A surface that mixes hydrophobic side chains with charged ones sets a binder two tasks: to cover the nonpolar groups, and to leave each nearby charge with either water or a suitable partner. The site on this target, a putative HNH endonuclease or possibly one domain of it, posed that problem to a nanobody of 120 residues.

Target sequence: MKKHTKIYMQHFDYCLDDVILCEYCNAVAVDIHHIEPRGMGGSKTKDFIANLVALCRSCHIKAEQNKEFNKKVKEIHLKNI

Starting nanobody: QVQLVETGGGLVQAGGSLRLSCAASGNIDSIEGMGWFRQAPGKQRELVAAIYRKGRTEYADSVKGRFTISRDNTKGSVYLQMNSLKPEDTAVYYCAAFVVQPDGSLSIYWGRGTQVTVSS

Co-folded model of the target and the binder:
């Protein structure tokens, strides 16, 4: 299990065998993505929960292509952490 | 705009304790979480501990069971109780605030840092 996946699962109280859900639509998440907030300064330590969001493939693609949708995703994440 | 002021660093012998404090000022209502990062010479800055608006906490594996992060009820202040300190904990410790901007983006604001030195 990747380090950032462990961090994410521990924070949101996922059990080891649980499937991680997309924070926007609740479909199965395909990966844990780095948000990359302003002010990071290229820090090697990217793996903290404020910087980690779980998305399904469609929401991830939409967030990469649509700034307003990406903003909504970040807003939901920040309110749930 | 958020400003962060750290206090409480210093020199301590291995096995000792220190308590770091950080006070935020400015637009503190926009803060979704606060925490501590540290940077040793020649290394990258790393998360030590964070506490989020809902009260959940996050710790680096290397400090679990030894360090405790807390936040006071007045908002905008965060503390790091560091127990059983080791020479490996020697670093500059930076207070950080995770801030939601008016446009919905996330920013990290940093304090100036406080030196923690743990001697053998």
């Amino acid at each position: 299990m990747k380090k950032h996946t462990k961090i994410y699962m521990q924070h949101f109280d996922y059990c080891l065998d649980d499937v991680i859900l997309c924070e926007y639509c609740n479909a199965v998440a395909v990966d844990i993505h780095h948000i990359e907030p302003r002010g990071m300064g290229g820090s090697k330590t990217k793996d903290f929960i404020a910087n980690l969001v779980a998305l399904c493939r469609s929401c991830h693609i939409k967030a990469e292509q649509n700034k307003e949708f990406n903003k909504k995703v970040k807003e939901i994440h920040l309110k749930n952490i | 705009q958020v400003q962060l002021v750290e206090t409480g660093g210093g020199l301590v012998q291995a096995g000792g304790s220190l308590r770091l404090s950080c006070a935020a000022s400015g637009n503190i209502d926009s803060i979704e979480g606060m925490g501590w990062f540290r940077q040793a010479p020649g290394k990258q800055r790393e998360l030590v501990a964070a506490i989020y608006r809902k009260g959940r906490t996050e710790y680096a594996d290397s400090v679990k069971g030894r360090f405790t992060i807390s936040r006071d009820n007045t908002k905008g202040s965060v503390y790091l109780q560091m127990n059983s300190l080791k020479p490996e904990d020697t670093a500059v410790y930076y207070c950080a605030a995770f801030v939601v901007q008016p446009d919905g983006s996330l920013s990290i604001y940093w304090g100036r840092g406080t030196q923690v030195t743990v001697s053998s």

Residues were numbered sequentially along each chain, without an antibody numbering scheme. Each round altered the best design so far, called the parent sequence, and was judged against it. All structures and binding effects were computed, and would need confirming by experiment.

## Round 1: Y52→I/F98→Y

The binder's Y52, in CDR2, lay against target H11, I49, A50 and I81 and hydrogen-bonded to the A50 backbone. Its F98, in CDR3, touched target F48 and A50. Introducing Y52→I/F98→Y lowered the predicted affinity, and the parent sequence was kept.

The variant could not be placed reliably on the target. Losing the ring and hydroxyl of Y52 was a plausible cause, although this round did not separate the two changes.

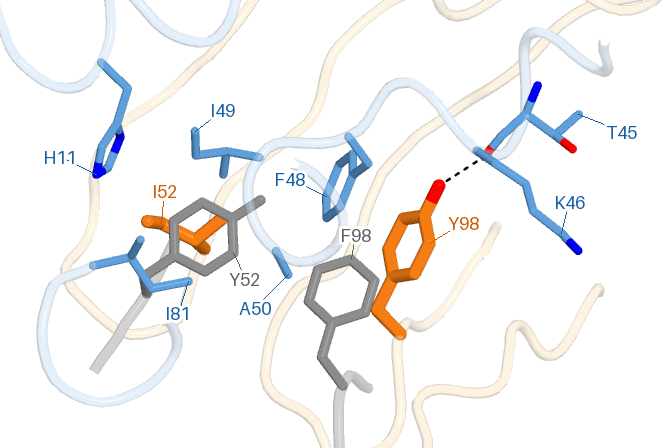
Y52→I/F98→Y near target H11, F48, I49, A50 and I81, with old side chains gray, new ones orange and target residues blue. These views use one predicted model apiece and draw its polar contacts as dashes; only those that persist from model to model count as bonds in the text.

## Round 2: L106→P

The change L106→P replaced a CDR3 leucine that touched target P37 and L78 and shared a backbone hydrogen bond with R38. The predicted outcome was an improvement, and the change was carried forward.

Proline rested against target K74 instead. Elsewhere, binder E32 gained contact with target K79, binder R56 reached target F12, and binder Q44 hydrogen-bonded to target T45. The binder's Y52, K64 and I108 lost contacts with target A50, Q10 and P37, respectively. Proline restricts the backbone, so it may have favored a loop shape that seated the nanobody differently.

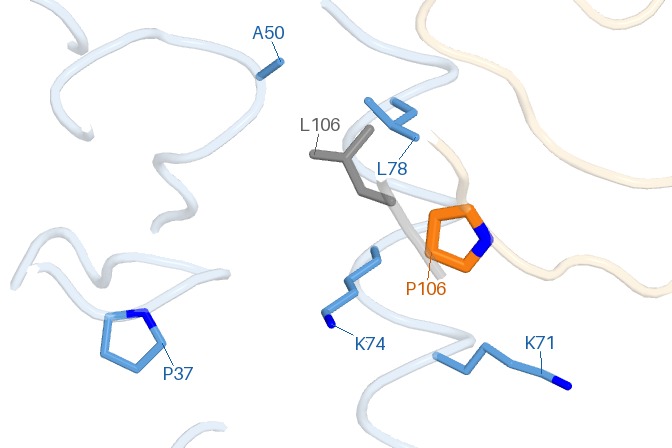
L106→P with target P37, K71, K74 and L78.

## Round 3: F98→L

Binder F98, whose ring met target F48 and A50, became leucine. The binder with F98→L was a far weaker predicted hit than the parent sequence and was dropped.

No dependable binding orientation emerged. Leucine is hydrophobic too, which suggested that the position needed the size or flat face of an aromatic ring.

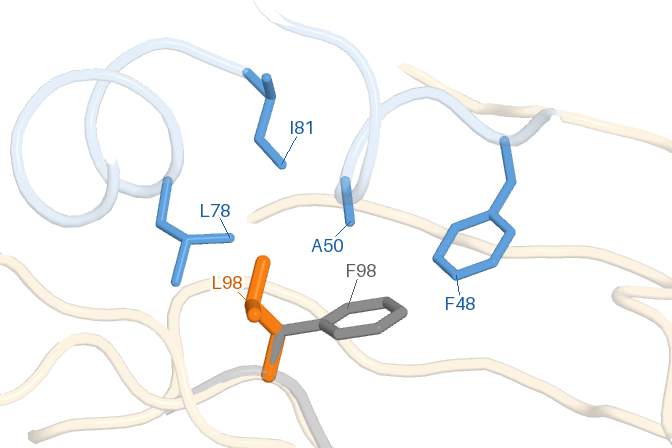
F98→L laid onto the parent's pose, with target F48, A50, L78 and I81.

## Round 4: E32→R

In CDR1, binder E32 lay against target L78 and K79. Reversing its charge with E32→R was predicted to make the nanobody a much looser binder, so glutamate stayed.

The model gave no trustworthy complex, and the contacts did not explain the size of the loss.

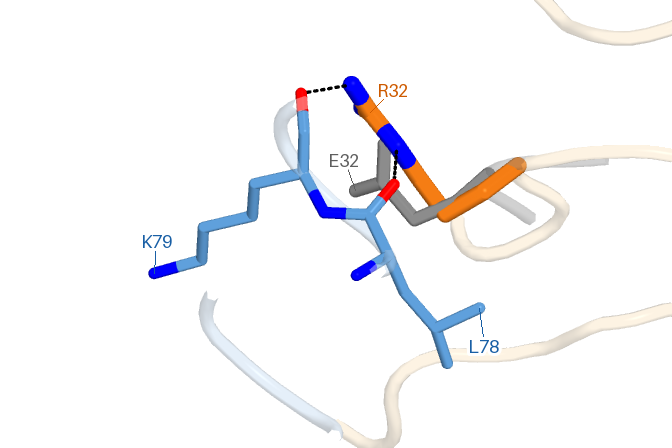
E32→R beside target L78 and K79.

## Round 5: E58→W

Binder E58, in CDR2, rested on target F48 and I49 and hydrogen-bonded to the I49 backbone. For the E58→W variant, the computed verdict was a greatly impaired binder, and it was set aside.

Its position on the target was uncertain. Tryptophan cannot accept a hydrogen bond as a carboxylate does, and it probably could not reproduce the fit of glutamate against the target backbone.

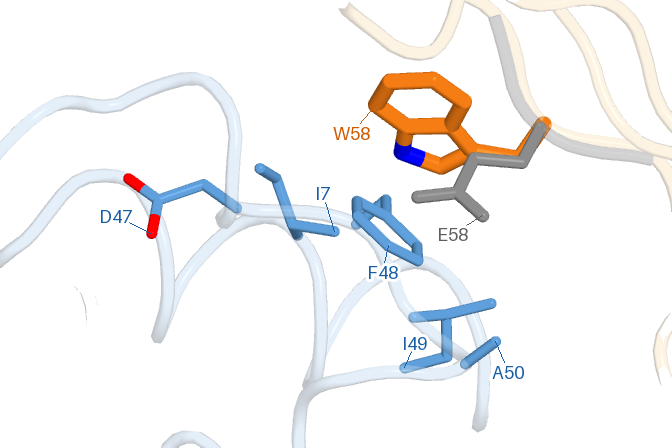
E58→W superimposed on the parent's pose, with target I7, F48, I49 and A50.

## Round 6: R56→K/F98→Y

Binder R56, in CDR2, touched target H11 and F12, hydrogen-bonded to the H11 backbone and formed a salt bridge with D13. Binder F98 still met target F48 and A50. Introducing R56→K/F98→Y raised the predicted affinity, and both changes entered the parent sequence.

Lysine kept the H11 packing and the D13 salt bridge, while tyrosine touched target A50 and L78. Preserving a positive charge and an aromatic ring may have allowed a better fit, but neither change could be credited alone. The result also cast more suspicion on Y52→I in round 1.

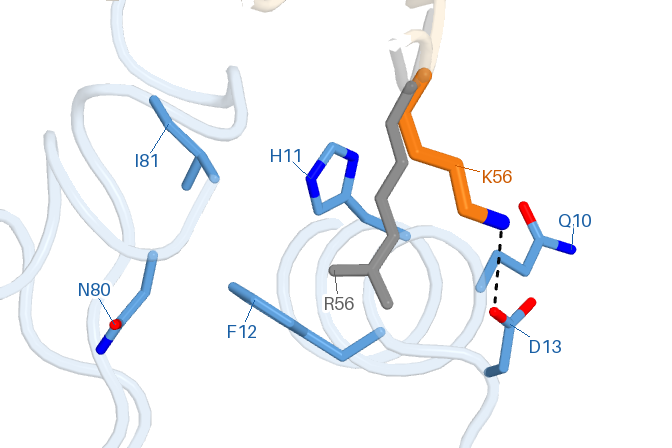
R56→K with target Q10, H11, F12 and D13.

## Round 7: I108→D

By this stage, I108 in the binder's CDR3 had no persistent contact with the target. The change I108→D was made, and the predicted outcome was a large improvement. Aspartate was carried forward.

It formed a salt bridge with target K74, although it also lay near the like charge of target E36. Exchanging an idle hydrophobic group for an ion pair apparently outweighed that repulsion.

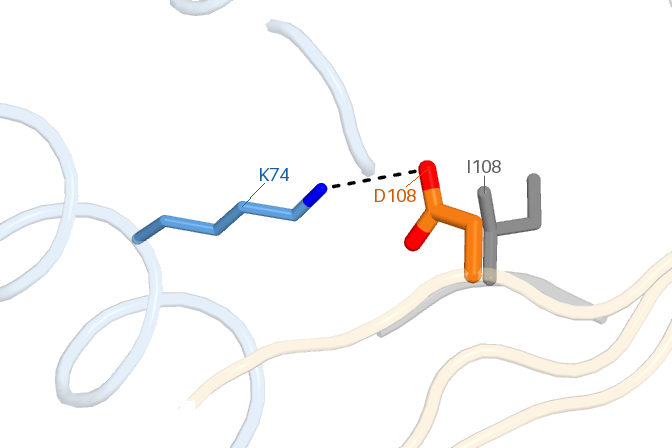
I108→D beside target K74.

## Round 8: E32→R

Binder E32 still touched target L78 and K79 when arginine was tried in the updated parent sequence. The binder with E32→R was predicted to be a comparable hit and was not adopted.

Arginine lay against both target residues and hydrogen-bonded to their backbones, while binder K54 gained contact with target N80 and I81. These additions brought no clear benefit. The contrast with round 4 suggested that the effect of this change depended on the rest of the binder.

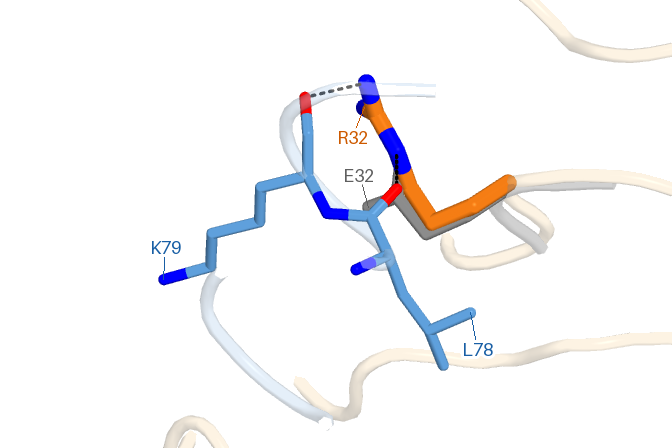
E32→R with target L78 and K79.

## Round 9: E58→Y/Y98→F

Binder E58 held target F48 and I49, including the I49 backbone, and binder Y98 touched target A50 and L78. E58→Y/Y98→F was expected to make a looser binder, and the parent sequence stood.

Phenylalanine touched target F48, A50 and L78, but Y58 only grazed target I7. Also lost were the hydrogen bond from binder Q44 to target T45 and a salt bridge from binder D61 to target K3. Since the ring at 98 stayed engaged, removing glutamate seemed the likelier cause, though the reversion may have contributed.

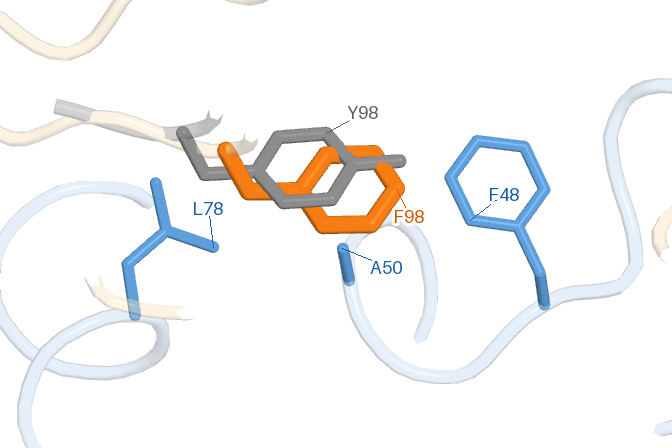
Y98→F with target F48, A50 and L78.

## Round 10: E58→M

Methionine replaced binder E58, which lay along target F48 and I49 and bonded to the latter's backbone. The computed verdict on E58→M was a severely impaired binder, and glutamate was retained.

No reliable complex was obtained. Methionine is unbranched and close to glutamate in size, so the result pointed to the carboxylate and its hydrogen bond as the important features.

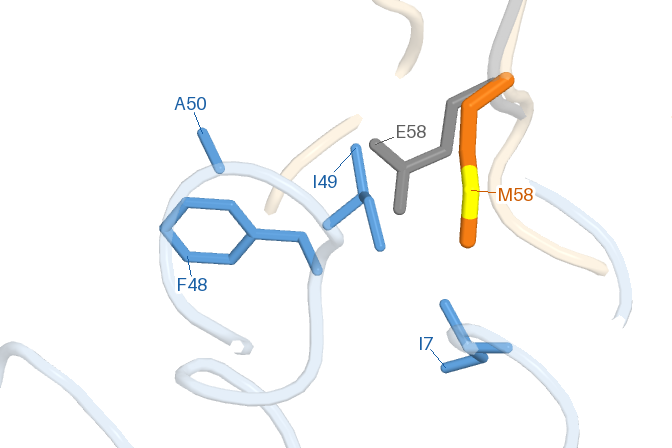
E58→M laid onto the parent's pose, with target I7, F48, I49 and A50.

## Round 11: Y52→V/P106→S

Binder Y52 spanned target H11, I49 and I81, while binder P106 rested on target K71 and K74. Introducing Y52→V/P106→S sharply lowered the predicted affinity, and neither change was kept.

Valine reached target H11 and I81 but not I49, and serine only brushed target K71, K74 and L78. Reduced packing at either position, or a more flexible CDR3, could have accounted for the loss.

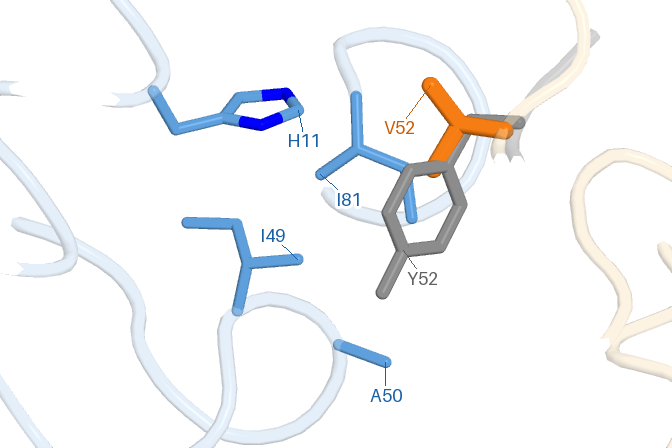
Y52→V with target H11, I49, A50 and I81.

## Round 12: E32→K

The change E32→K was made where the binder's glutamate met target L78 and K79. The predicted outcome was essentially unchanged binding, and the parent sequence remained.

Lysine touched only L78, and binder K54 again gained contact with target N80 and I81. Together with round 8, this suggested that the sign of the charge at 32 mattered little in this background.

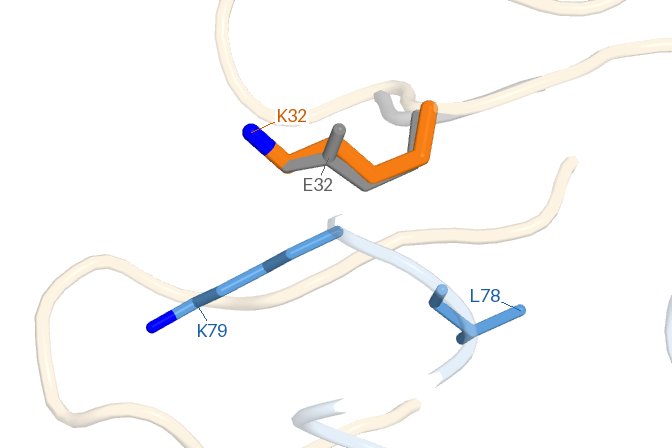
E32→K beside target L78 and K79.

## Round 13: V100→Y/G104→Y

In the binder's CDR3, V100 sat against target L78 and K79, and G104 made glancing contact with target E75. The binder with V100→Y/G104→Y was a much weaker predicted hit and was discarded.

Y100 hydrogen-bonded to target E75 and touched E75 and K79, but no longer met L78. Y104 found no lasting partner. The cost may have come from lost hydrophobic contact or from replacing a flexible glycine with a bulky residue.

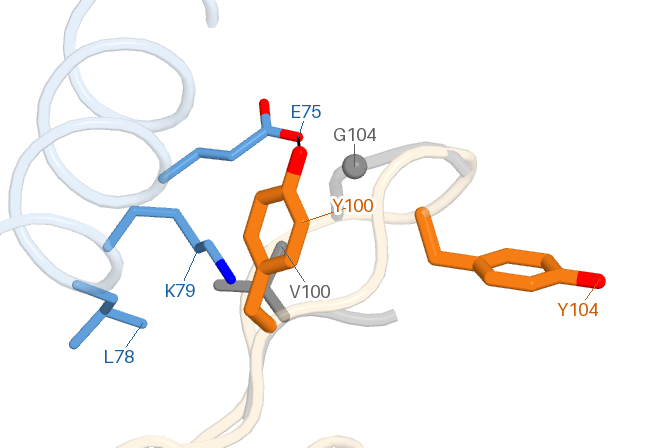
V100→Y/G104→Y with target E75, L78 and K79.

## Round 14: K54→Y

Binder K54, in CDR2, lightly touched K79, N80 and I81 at the end of the target chain. K54→Y was predicted to make a far looser binder, so lysine stayed.

The variant had no well-defined placement, and the light contacts of lysine did not explain so large an effect.

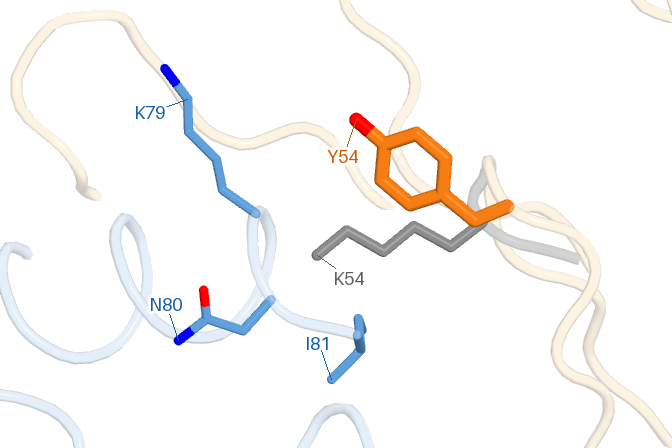
K54→Y superimposed on the parent's pose, with target K79, N80 and I81.

## Round 15: Y98→W/G104→P

Binder Y98 lay on target A50 and L78, and binder G104 skimmed target E75. For Y98→W/G104→P, the computed verdict was a roughly equivalent binder, and the parent sequence was retained.

Tryptophan covered target F48, A50 and L78, while P104 grazed target K71. Salt bridges appeared from binder E32 to target K79 and from binder D103 to target K71, but binder P106 lost its packing against target K71 and K74. Position 98 appeared to accept a larger ring, with gains and losses elsewhere perhaps cancelling.

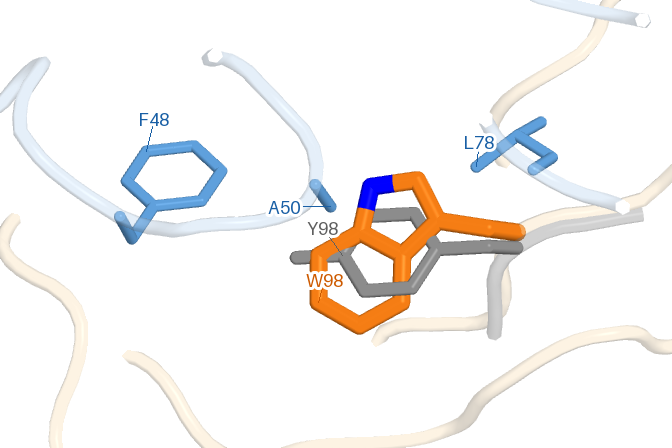
Y98→W with target F48, A50 and L78.

## Round 16: Y98→R

Arginine replaced the binder's Y98, which touched target A50 and L78. Introducing Y98→R greatly lowered the predicted affinity, and tyrosine was kept.

The model could not settle on a bound arrangement. Placing a charge against this nonpolar patch probably carried a desolvation cost, in addition to the loss of the ring.

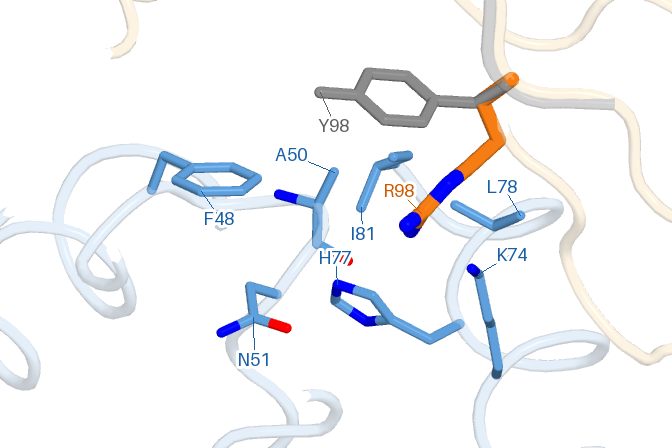
Y98→R laid onto the parent's pose, with target F48, A50, K74, L78 and I81.

## Round 17: V99→Y/V100→P

Binder V99 just reached target L78, while binder V100 rested against target L78 and K79. The changes V99→Y/V100→P were made together. The predicted outcome was a steep decline, and they were not adopted.

Y99 made no sustained contact, P100 met target E75 instead, and binder P106 lost its hold on target K71 and K74. Either change could have distorted CDR3 and shifted it along the target helix.

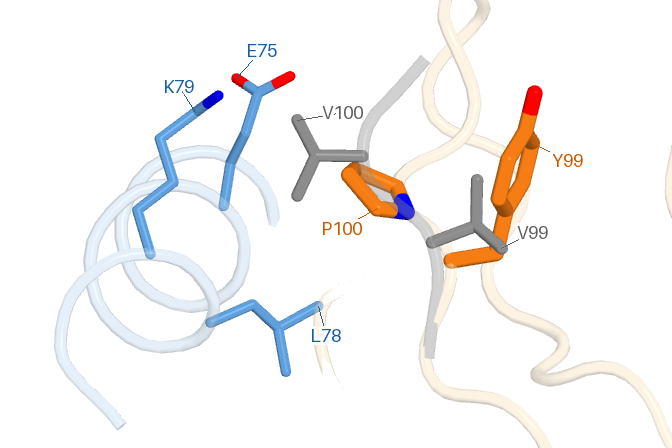
V99→Y/V100→P with target E75, L78 and K79.

## The resulting design

The best design was the parent sequence established in round 7, carrying R56→K/F98→Y/L106→P/I108→D. Its predicted binding was far better than that of the starting nanobody, and its interface was modelled with moderate confidence.

Final sequence: QVQLVETGGGLVQAGGSLRLSCAASGNIDSIEGMGWFRQAPGKQRELVAAIYRKGKTEYADSVKGRFTISRDNTKGSVYLQMNSLKPEDTAVYYCAAYVVQPDGSPSDYWGRGTQVTVSS

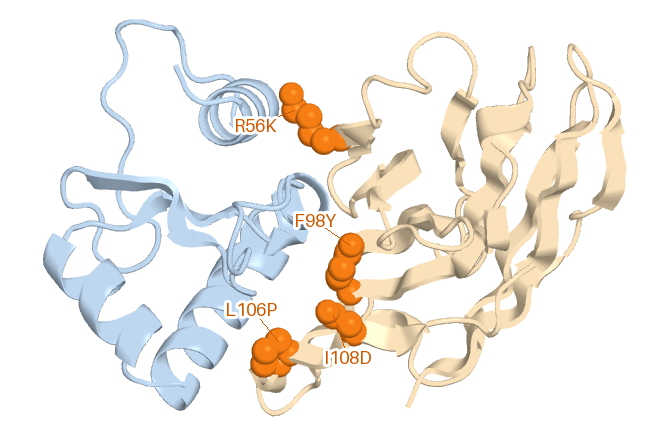
The whole final complex, with the target pale blue, the binder pale orange and side chains that differ from the start as orange spheres.

The predictions favored a binder that covered the target's hydrophobic F48, I49, A50, L78 and I81. On the binder, this meant an aromatic ring at 98 and glutamate at 58 to bond with the target's I49 backbone. Tyrosine at 52 and valine at 100 also appeared preferable, although they were altered only in paired changes. Binder framework residues F37 and L47 helped to cover target F48, and binder Q44 and E46 met target T45, but these were never varied.

Around that patch, the predictions favored complementary charges, most clearly binder aspartate at 108 opposite target K74, with proline at 106 against the same helix. Binder K56 paired with target D13, and binder D61 with target K3. Binder position 32 accepted either charge, but only in the final background.

The predictions argued against leucine or arginine at binder position 98, a hydrophobic or aromatic replacement at 58, and tyrosine at 54. Less certainly, they also disfavored small branched side chains at 52 and CDR3 changes that drew position 100 away from target L78.